# Tuning a minibinder against a Rho termination factor N-terminal domain-containing protein

Our target was a Rho termination factor N-terminal domain-containing protein, or possibly one domain of it. The site centred on a beta strand, with a loop and a helix close by.

Target sequence: MFILIKENIERRVEDSILKDKLIQDGFKLLEDKKNIDIENSTLEELKSLAKENDIEGYSKLKKDELIEKLNNI

Starting minibinder, 74 residues: GDITIKLVPEGDSLDEEDVRKLRKLLRKVADENEDLVVSEETNDRIVRAMRLAGISKVIFKDKDGSELTIFIPQ

Folding the sequences together gives this model.
């Protein structure tokens, strides 16, 4: 699932060809962390996302704790 | 085709005639645009119709889960 935004318009699309068309038209693709299903992500994926969001102590957190922290950003 | 259109009111009051006009416009846009690609001109027309109808956002959703959402700009 790709999420793109241009001004007052949001697009959510599965097709990568359409995603590329939208980028060409001036839409900005949101980073993968908004496209990630946090509840179904692996622990390592959640740790990587937490690092990108400057969450302290992320390497020692359990999966449920990481999910809670990421939902509060 | 099988595109559903959801209107989200801004408040408790709606102008039924303006909502009907807005729905007609949105259906035409959905029918004419397979990929839901909306020009700047069409977006402006939709936003104006949304303001008249008291609608804060509009959501087009196809059966594959793809979505187009148009918000009222500030």
């Amino acid at each position: 699932m790709f999420i793109l935004i241009k001004e007052n318009i949001e697009r959510r699309v599965e097709d990568s060809i359409l995603k590329d068309k939208l980028i060409q038209d001036g839409f900005k693709l949101l980073e993968d962390k908004k496209n990630i299903d946090i509840e179904n992500s692996t622990l390592e994926e959640l740790k990587s996302l937490a690092k990108e969001n400057d969450i302290e102590g992320y390497s020692k957190l359990k999966k449920d704790e990481l999910i809670e922290k990421l939902n509060n950003i | 085709g099988d595109i559903t259109i959801k209107l989200v009111p801004e408040g408790d009051s709606l102008d039924e005639e303006d909502v009907r006009k807005l729905r007609k416009l949105l259906r035409k846009v959905a029918d004419e645009n397979e990929d839901l690609v909306v020009s700047e001109e069409t977006n402006d027309r939709i936003v104006r119709a949304m303001r008249l109808a008291g609608i804060s956002k509009v959501i087009f959703k196809d059966k594959d889960g793809s979505e187009l959402t148009i918000f009222i700009p500030q």

Every structure and binding effect here was predicted by computer, and none was measured at the bench.

The binder's third strand paired with the target's strand: binder E67, T69 and F71 made backbone hydrogen bonds with target R12, E10 and N8, respectively. A binder loop carrying D35 and L36 met target R11, while N43, on the binder's second helix, met target N8 and I9.

Each candidate mutated the best binder so far, which I'll call the template.

## D to W at position 35, G to D at position 65

In the binder's loop, D35 hydrogen-bonded through its backbone to target R11 and lay against L18. Binder G65, on the third strand, grazed target M1 and R12.

Predicted affinity was lower. The pose shifted, W35 only brushed target R11, and D65 sat near the similarly negative target E14. Either problem may have outweighed the contacts gained elsewhere.

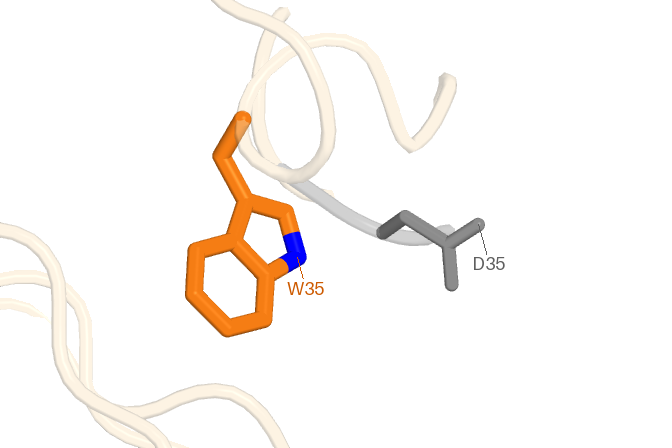
D to W at position 35, old binder overlaid on the new pose, with the old side chain gray, the new orange, and no target residue (otherwise blue) near enough to draw. These views use one predicted model apiece and draw its polar contacts as dashes; some don't hold up in repeat predictions, and the text doesn't count them.

## F to S at position 71

Binder F71, late in the pairing strand, held target N8 through backbone hydrogen bonds.

With serine, predicted affinity was higher, and this became the template. The same bonds remained, so the contacts did not explain the gain.

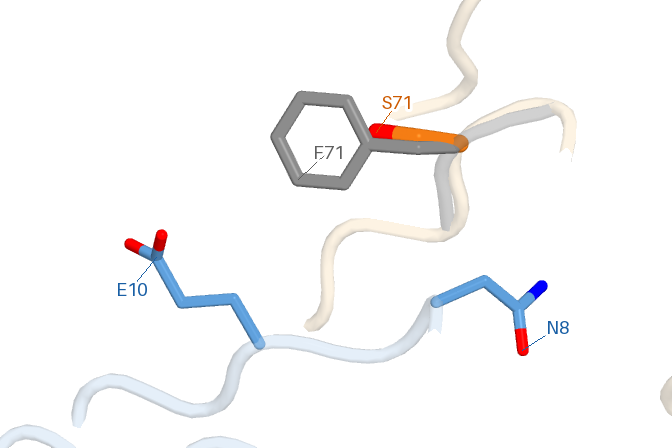
F to S at position 71, with target N8 and E10.

## E to W at position 67, P to L at position 73

Binder E67 paired with and leaned on target R12, and its backbone also bonded to R11. Beyond the strand, binder P73 rested on target N8.

This candidate had far lower predicted affinity and no reliable pose, so neither mutation could be singled out.

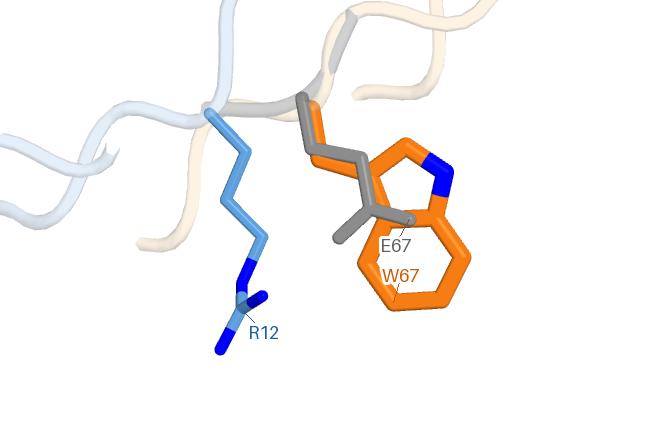
E to W at position 67, overlaid on the earlier pose beside target R12.

## D to Y at position 35

In this template, binder D35 held target R11 through its backbone.

Tyrosine left predicted affinity far lower. That bond survived, though binder E67 lost its own bond to R11 and binder L68 gained target I9. Perhaps the loop needed a small acidic side chain near the positive arginine.

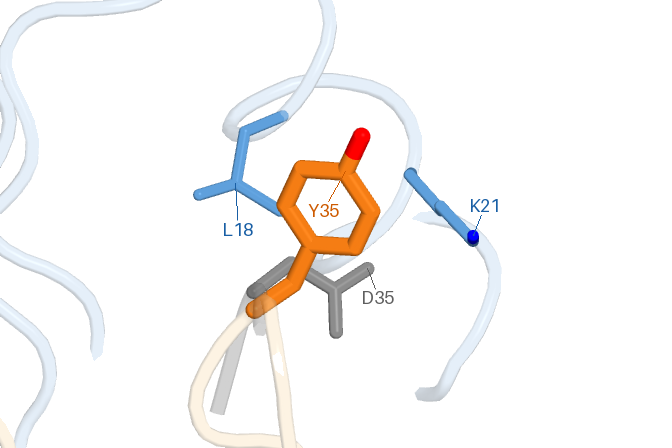
D to Y at position 35, with target L18 and K21.

## E to H at position 40, I to V at position 70, S to N at position 71

Binder E40, on the second helix, had no steady partner. On the strand, I70 grazed target N8 and I9, and S71 paired with N8.

Predicted affinity came out lower. H40 brushed target E7, V70 brushed only N8, and N71 kept the backbone bonds. Valine's shorter reach toward target I9 may have contributed.

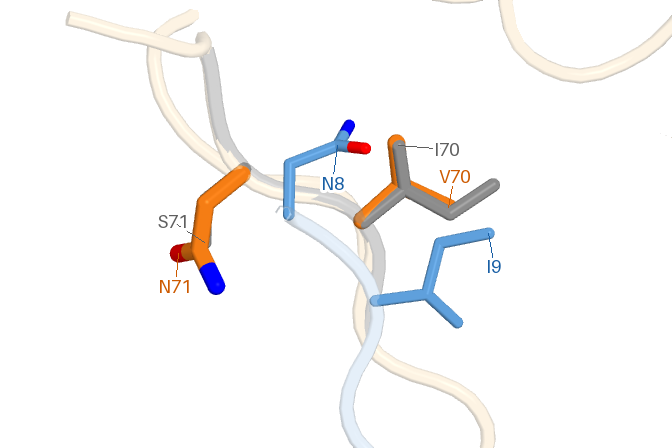
S to N at position 71 and I to V at position 70, with target N8 and I9.

## E to Y at position 67

Recall that binder E67 lay against target R12, with backbone bonds to R11 and R12.

Predicted affinity was far lower. Yet tyrosine kept the R12 pairing, hydrogen-bonded to target E10 and pressed against E10, R11 and R12. Those extra contacts probably could not replace a negative charge beside the arginines.

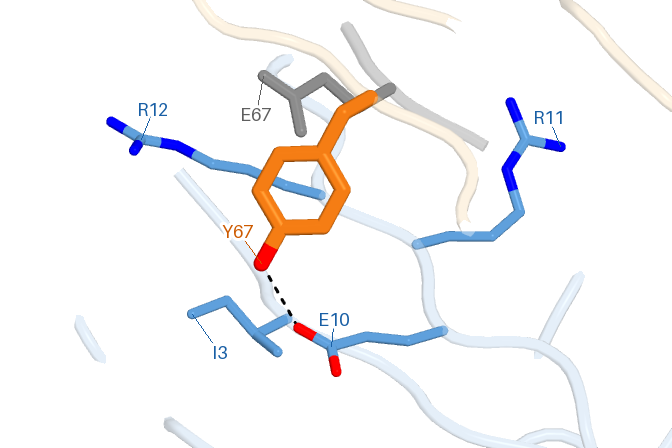
E to Y at position 67, with target E10, R11 and R12.

## L to D at position 36, E to F at position 67, S to V at position 71

All three binder residues made backbone bonds: L36 to target R11, E67 to R11 and R12, and S71 to N8.

The result was far lower predicted affinity, with no dependable placement on the target. Losing the acid at position 67 was one suspect among three.

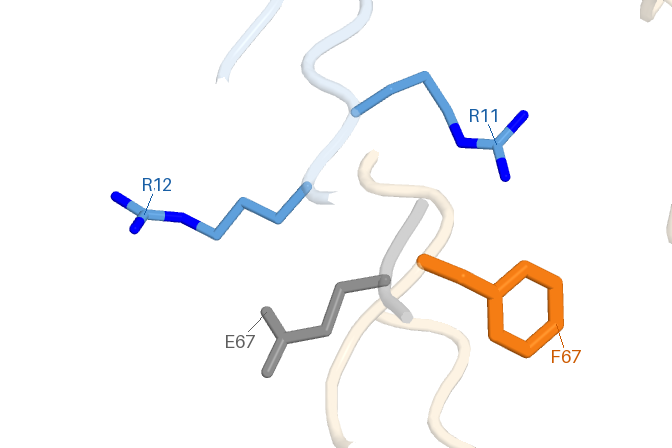
E to F at position 67, overlaid on the earlier pose beside target R11 and R12.

## L to I at position 36, N to G at position 43, E to I at position 67

Binder L36 and E67 held the target's arginines, while binder N43 hydrogen-bonded to target N8 and rested on I9.

Predicted affinity was again far lower, and the pose was too uncertain to read. Glycine removed a contacting side chain and may have loosened the helix, but its effect was not isolated.

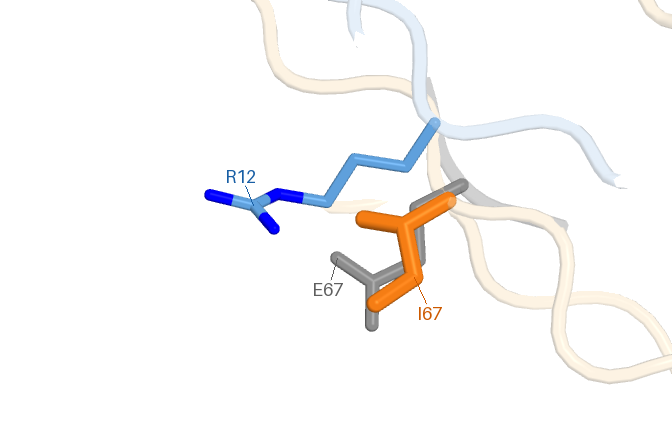
E to I at position 67, overlaid on the earlier pose beside target R12.

## D to V at position 35, S to D at position 66, E to Y at position 67

Binder D35 bonded to target R11 and E67 to both arginines, while S66, on the strand, skimmed target R12, V13 and E14.

Together these gave far lower predicted affinity. V35 kept its bond, Y67 reached target E10, and D66 bonded to the backbone of target E14, near that residue's negative side chain. Given its result alone, the tyrosine could have accounted for the drop.

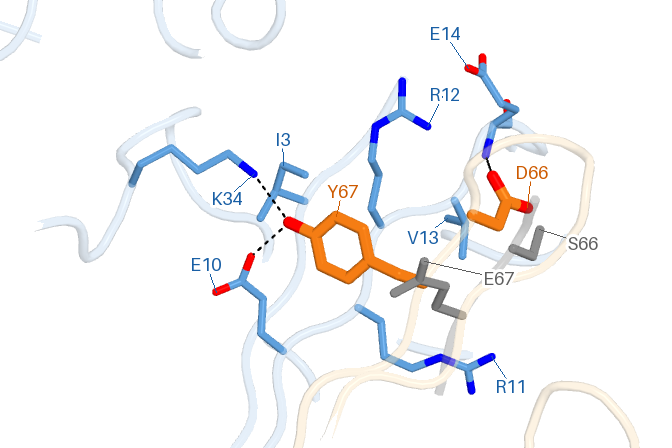
E to Y at position 67 and S to D at position 66, with target E10 through E14.

## S to D at position 66, L to M at position 68

Binder S66 made only glancing contacts, and its strand neighbour L68 lay against target R11.

Predicted affinity was higher, and both mutations entered the template. D66 settled on target V13 and bonded to E14's backbone, while M68 spanned target I9 and R11. Binder D35 regained target L18, though E67 lost its R11 bond. Aspartate's hydrogen bond and methionine's flexible reach may both have helped.

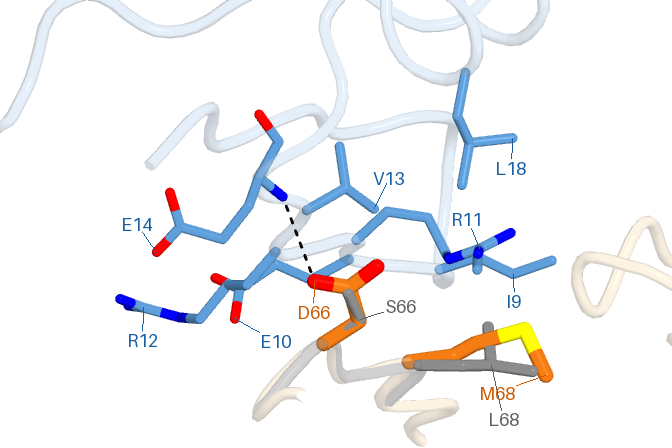
L to M at position 68 and S to D at position 66, with target I9 through E14 and L18.

## E to R at position 16, L to G at position 36, E to D at position 67

Binder E16, on the first helix, had no steady contact. L36 bonded to target R11, and E67 paired with R12.

Predicted affinity proved far lower. Each position kept its role, but binder D35 lost target R11 and L18, and binder N43 lost I9. That suggested a disturbed loop.

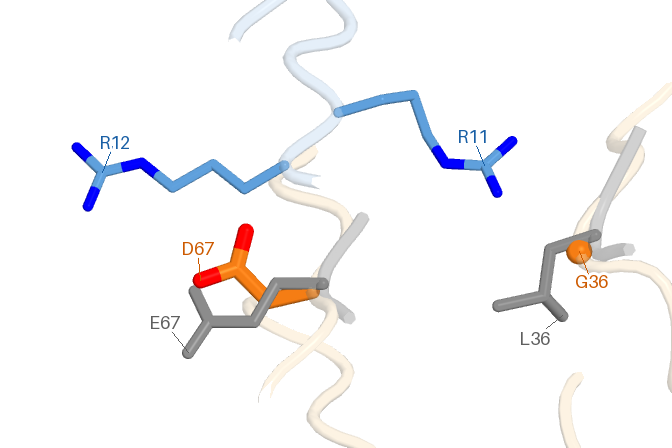
E to D at position 67 and L to G at position 36, with target R11 and R12.

## L to G at position 36

Here only binder L36, with its backbone bond to target R11, was changed.

Glycine alone sufficed for far lower predicted affinity. Its own bond persisted, but neighbouring D35 again lost target R11 and L18. Leucine probably held the loop in a shape that flexible glycine could not maintain.

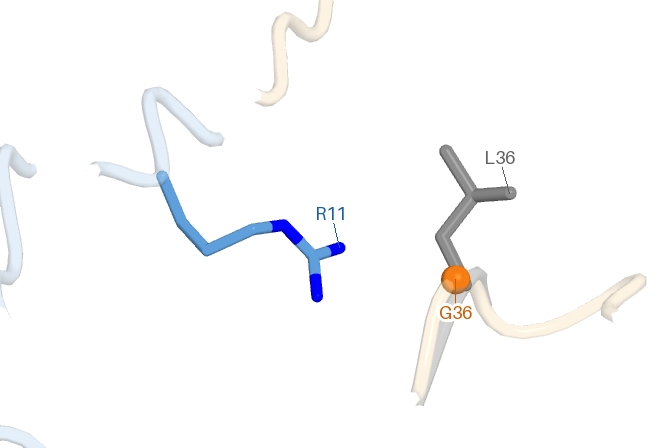
L to G at position 36, with target R11.

## G to Q at position 65, D to I at position 66, S to T at position 71

Binder G65 grazed target M1 and R12, D66 held target V13 and E14, and S71 paired with N8.

This combination's predicted affinity was far lower. Q65 met target E14, I66 met L18, and T71 kept the pairing. Isoleucine's side chain could not hydrogen-bond to E14's backbone, a plausible part of the loss.

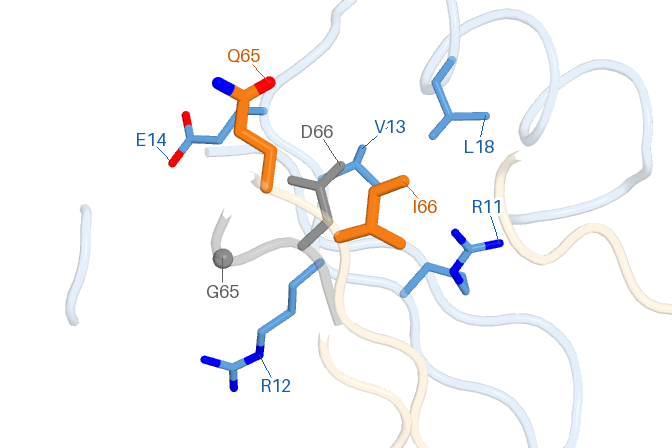
D to I at position 66 and G to Q at position 65, with target V13, E14 and L18.

## D to R at position 44

Binder D44, on the second helix, had no lasting target contact.

Predicted affinity was essentially unchanged, and the template stayed. Arginine found no partner either, which was probably why reversing the charge mattered so little.

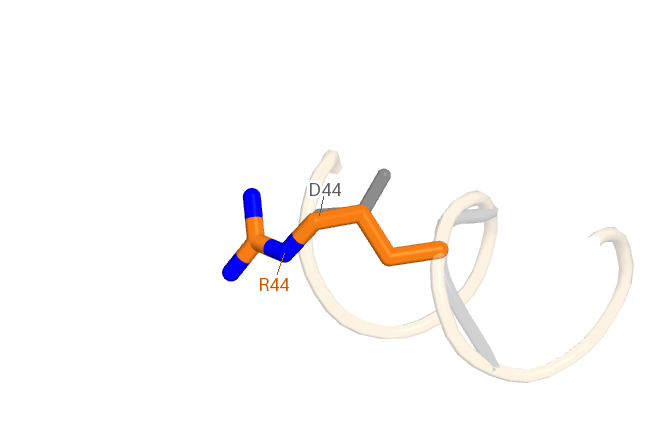
D to R at position 44, old binder overlaid on the new pose, with no target residue near enough to draw.

## G to Y at position 65, E to D at position 67, S to H at position 71

Along the binder's strand, G65 skimmed target M1 and R12, E67 paired with R12, and S71 with N8.

Lower predicted affinity followed. Y65 made only light touches and the other two kept their contacts, leaving no clear cause.

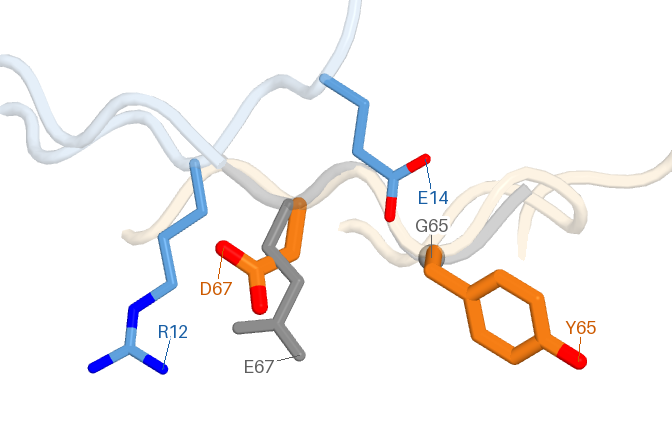
E to D at position 67 and G to Y at position 65, old binder overlaid on the new pose, with target R12 and E14.

## M to L at position 68, S to F at position 71

These mutations restored two starting residues. Binder M68 had covered target I9 and R11, and S71 had paired with N8.

Predicted affinity was lower. L68 no longer reached target I9, and binder D35 lost R11 and L18. Apparently F71's contact with target E10 and E67's recovered R11 bond did not compensate.

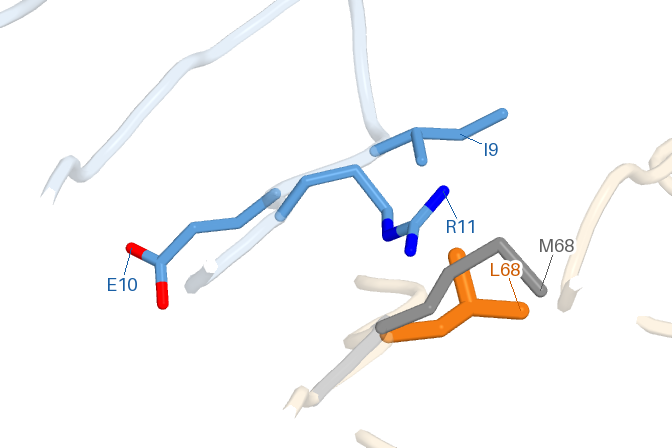
M to L at position 68, with target I9, E10 and R11.

## D to N at position 2, V to R at position 37, E to D at position 67

Binder D2 had no steady contact, loop residue V37 brushed target R11 and D25, and E67 paired with R12.

Predicted affinity was higher, and all three mutations were kept. R37 formed a salt bridge with target D25 and lay along K21, despite sharing lysine's positive charge. Contacts at the other two positions were unchanged, so the salt bridge was the likeliest reason, though never tested alone.

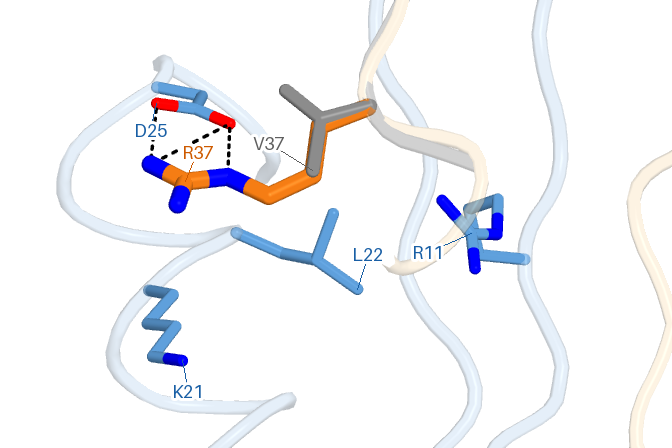
V to R at position 37, old binder overlaid on the new pose, with target R11, K21, L22 and D25.

## What this target wanted

That last candidate was the best overall, with a confidently modelled interface and far higher predicted affinity than the start. It carried the new residues N2, R37, D66, D67, M68 and S71.

Final sequence: GNITIKLVPEGDSLDEEDVRKLRKLLRKVADENEDLRVSEETNDRIVRAMRLAGISKVIFKDKDGDDMTISIPQ

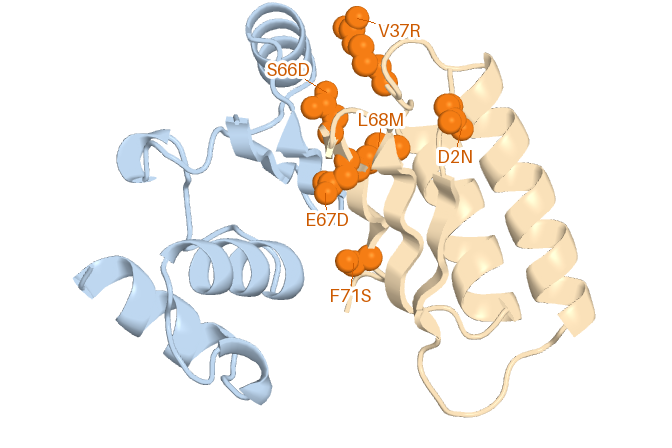
The final complex, target pale blue and binder pale orange, with side chains that differ from the start as orange spheres.

So what did the predictions favor? At the core, binder positions 67, 69 and 71 paired backbones with target R12, E10 and N8, supported by binder N43. That strand did best with an acid at 67, small polar serine at 71, and the combination of aspartate at 66 and methionine at 68. In the binder's loop, the predictions favored aspartate at 35, leucine at 36 and, less certainly, arginine at 37 reaching target D25.

They argued against glycine at 36, aromatic rings at 35, and aromatic or hydrophobic replacements at 67, even when those touched more of the target.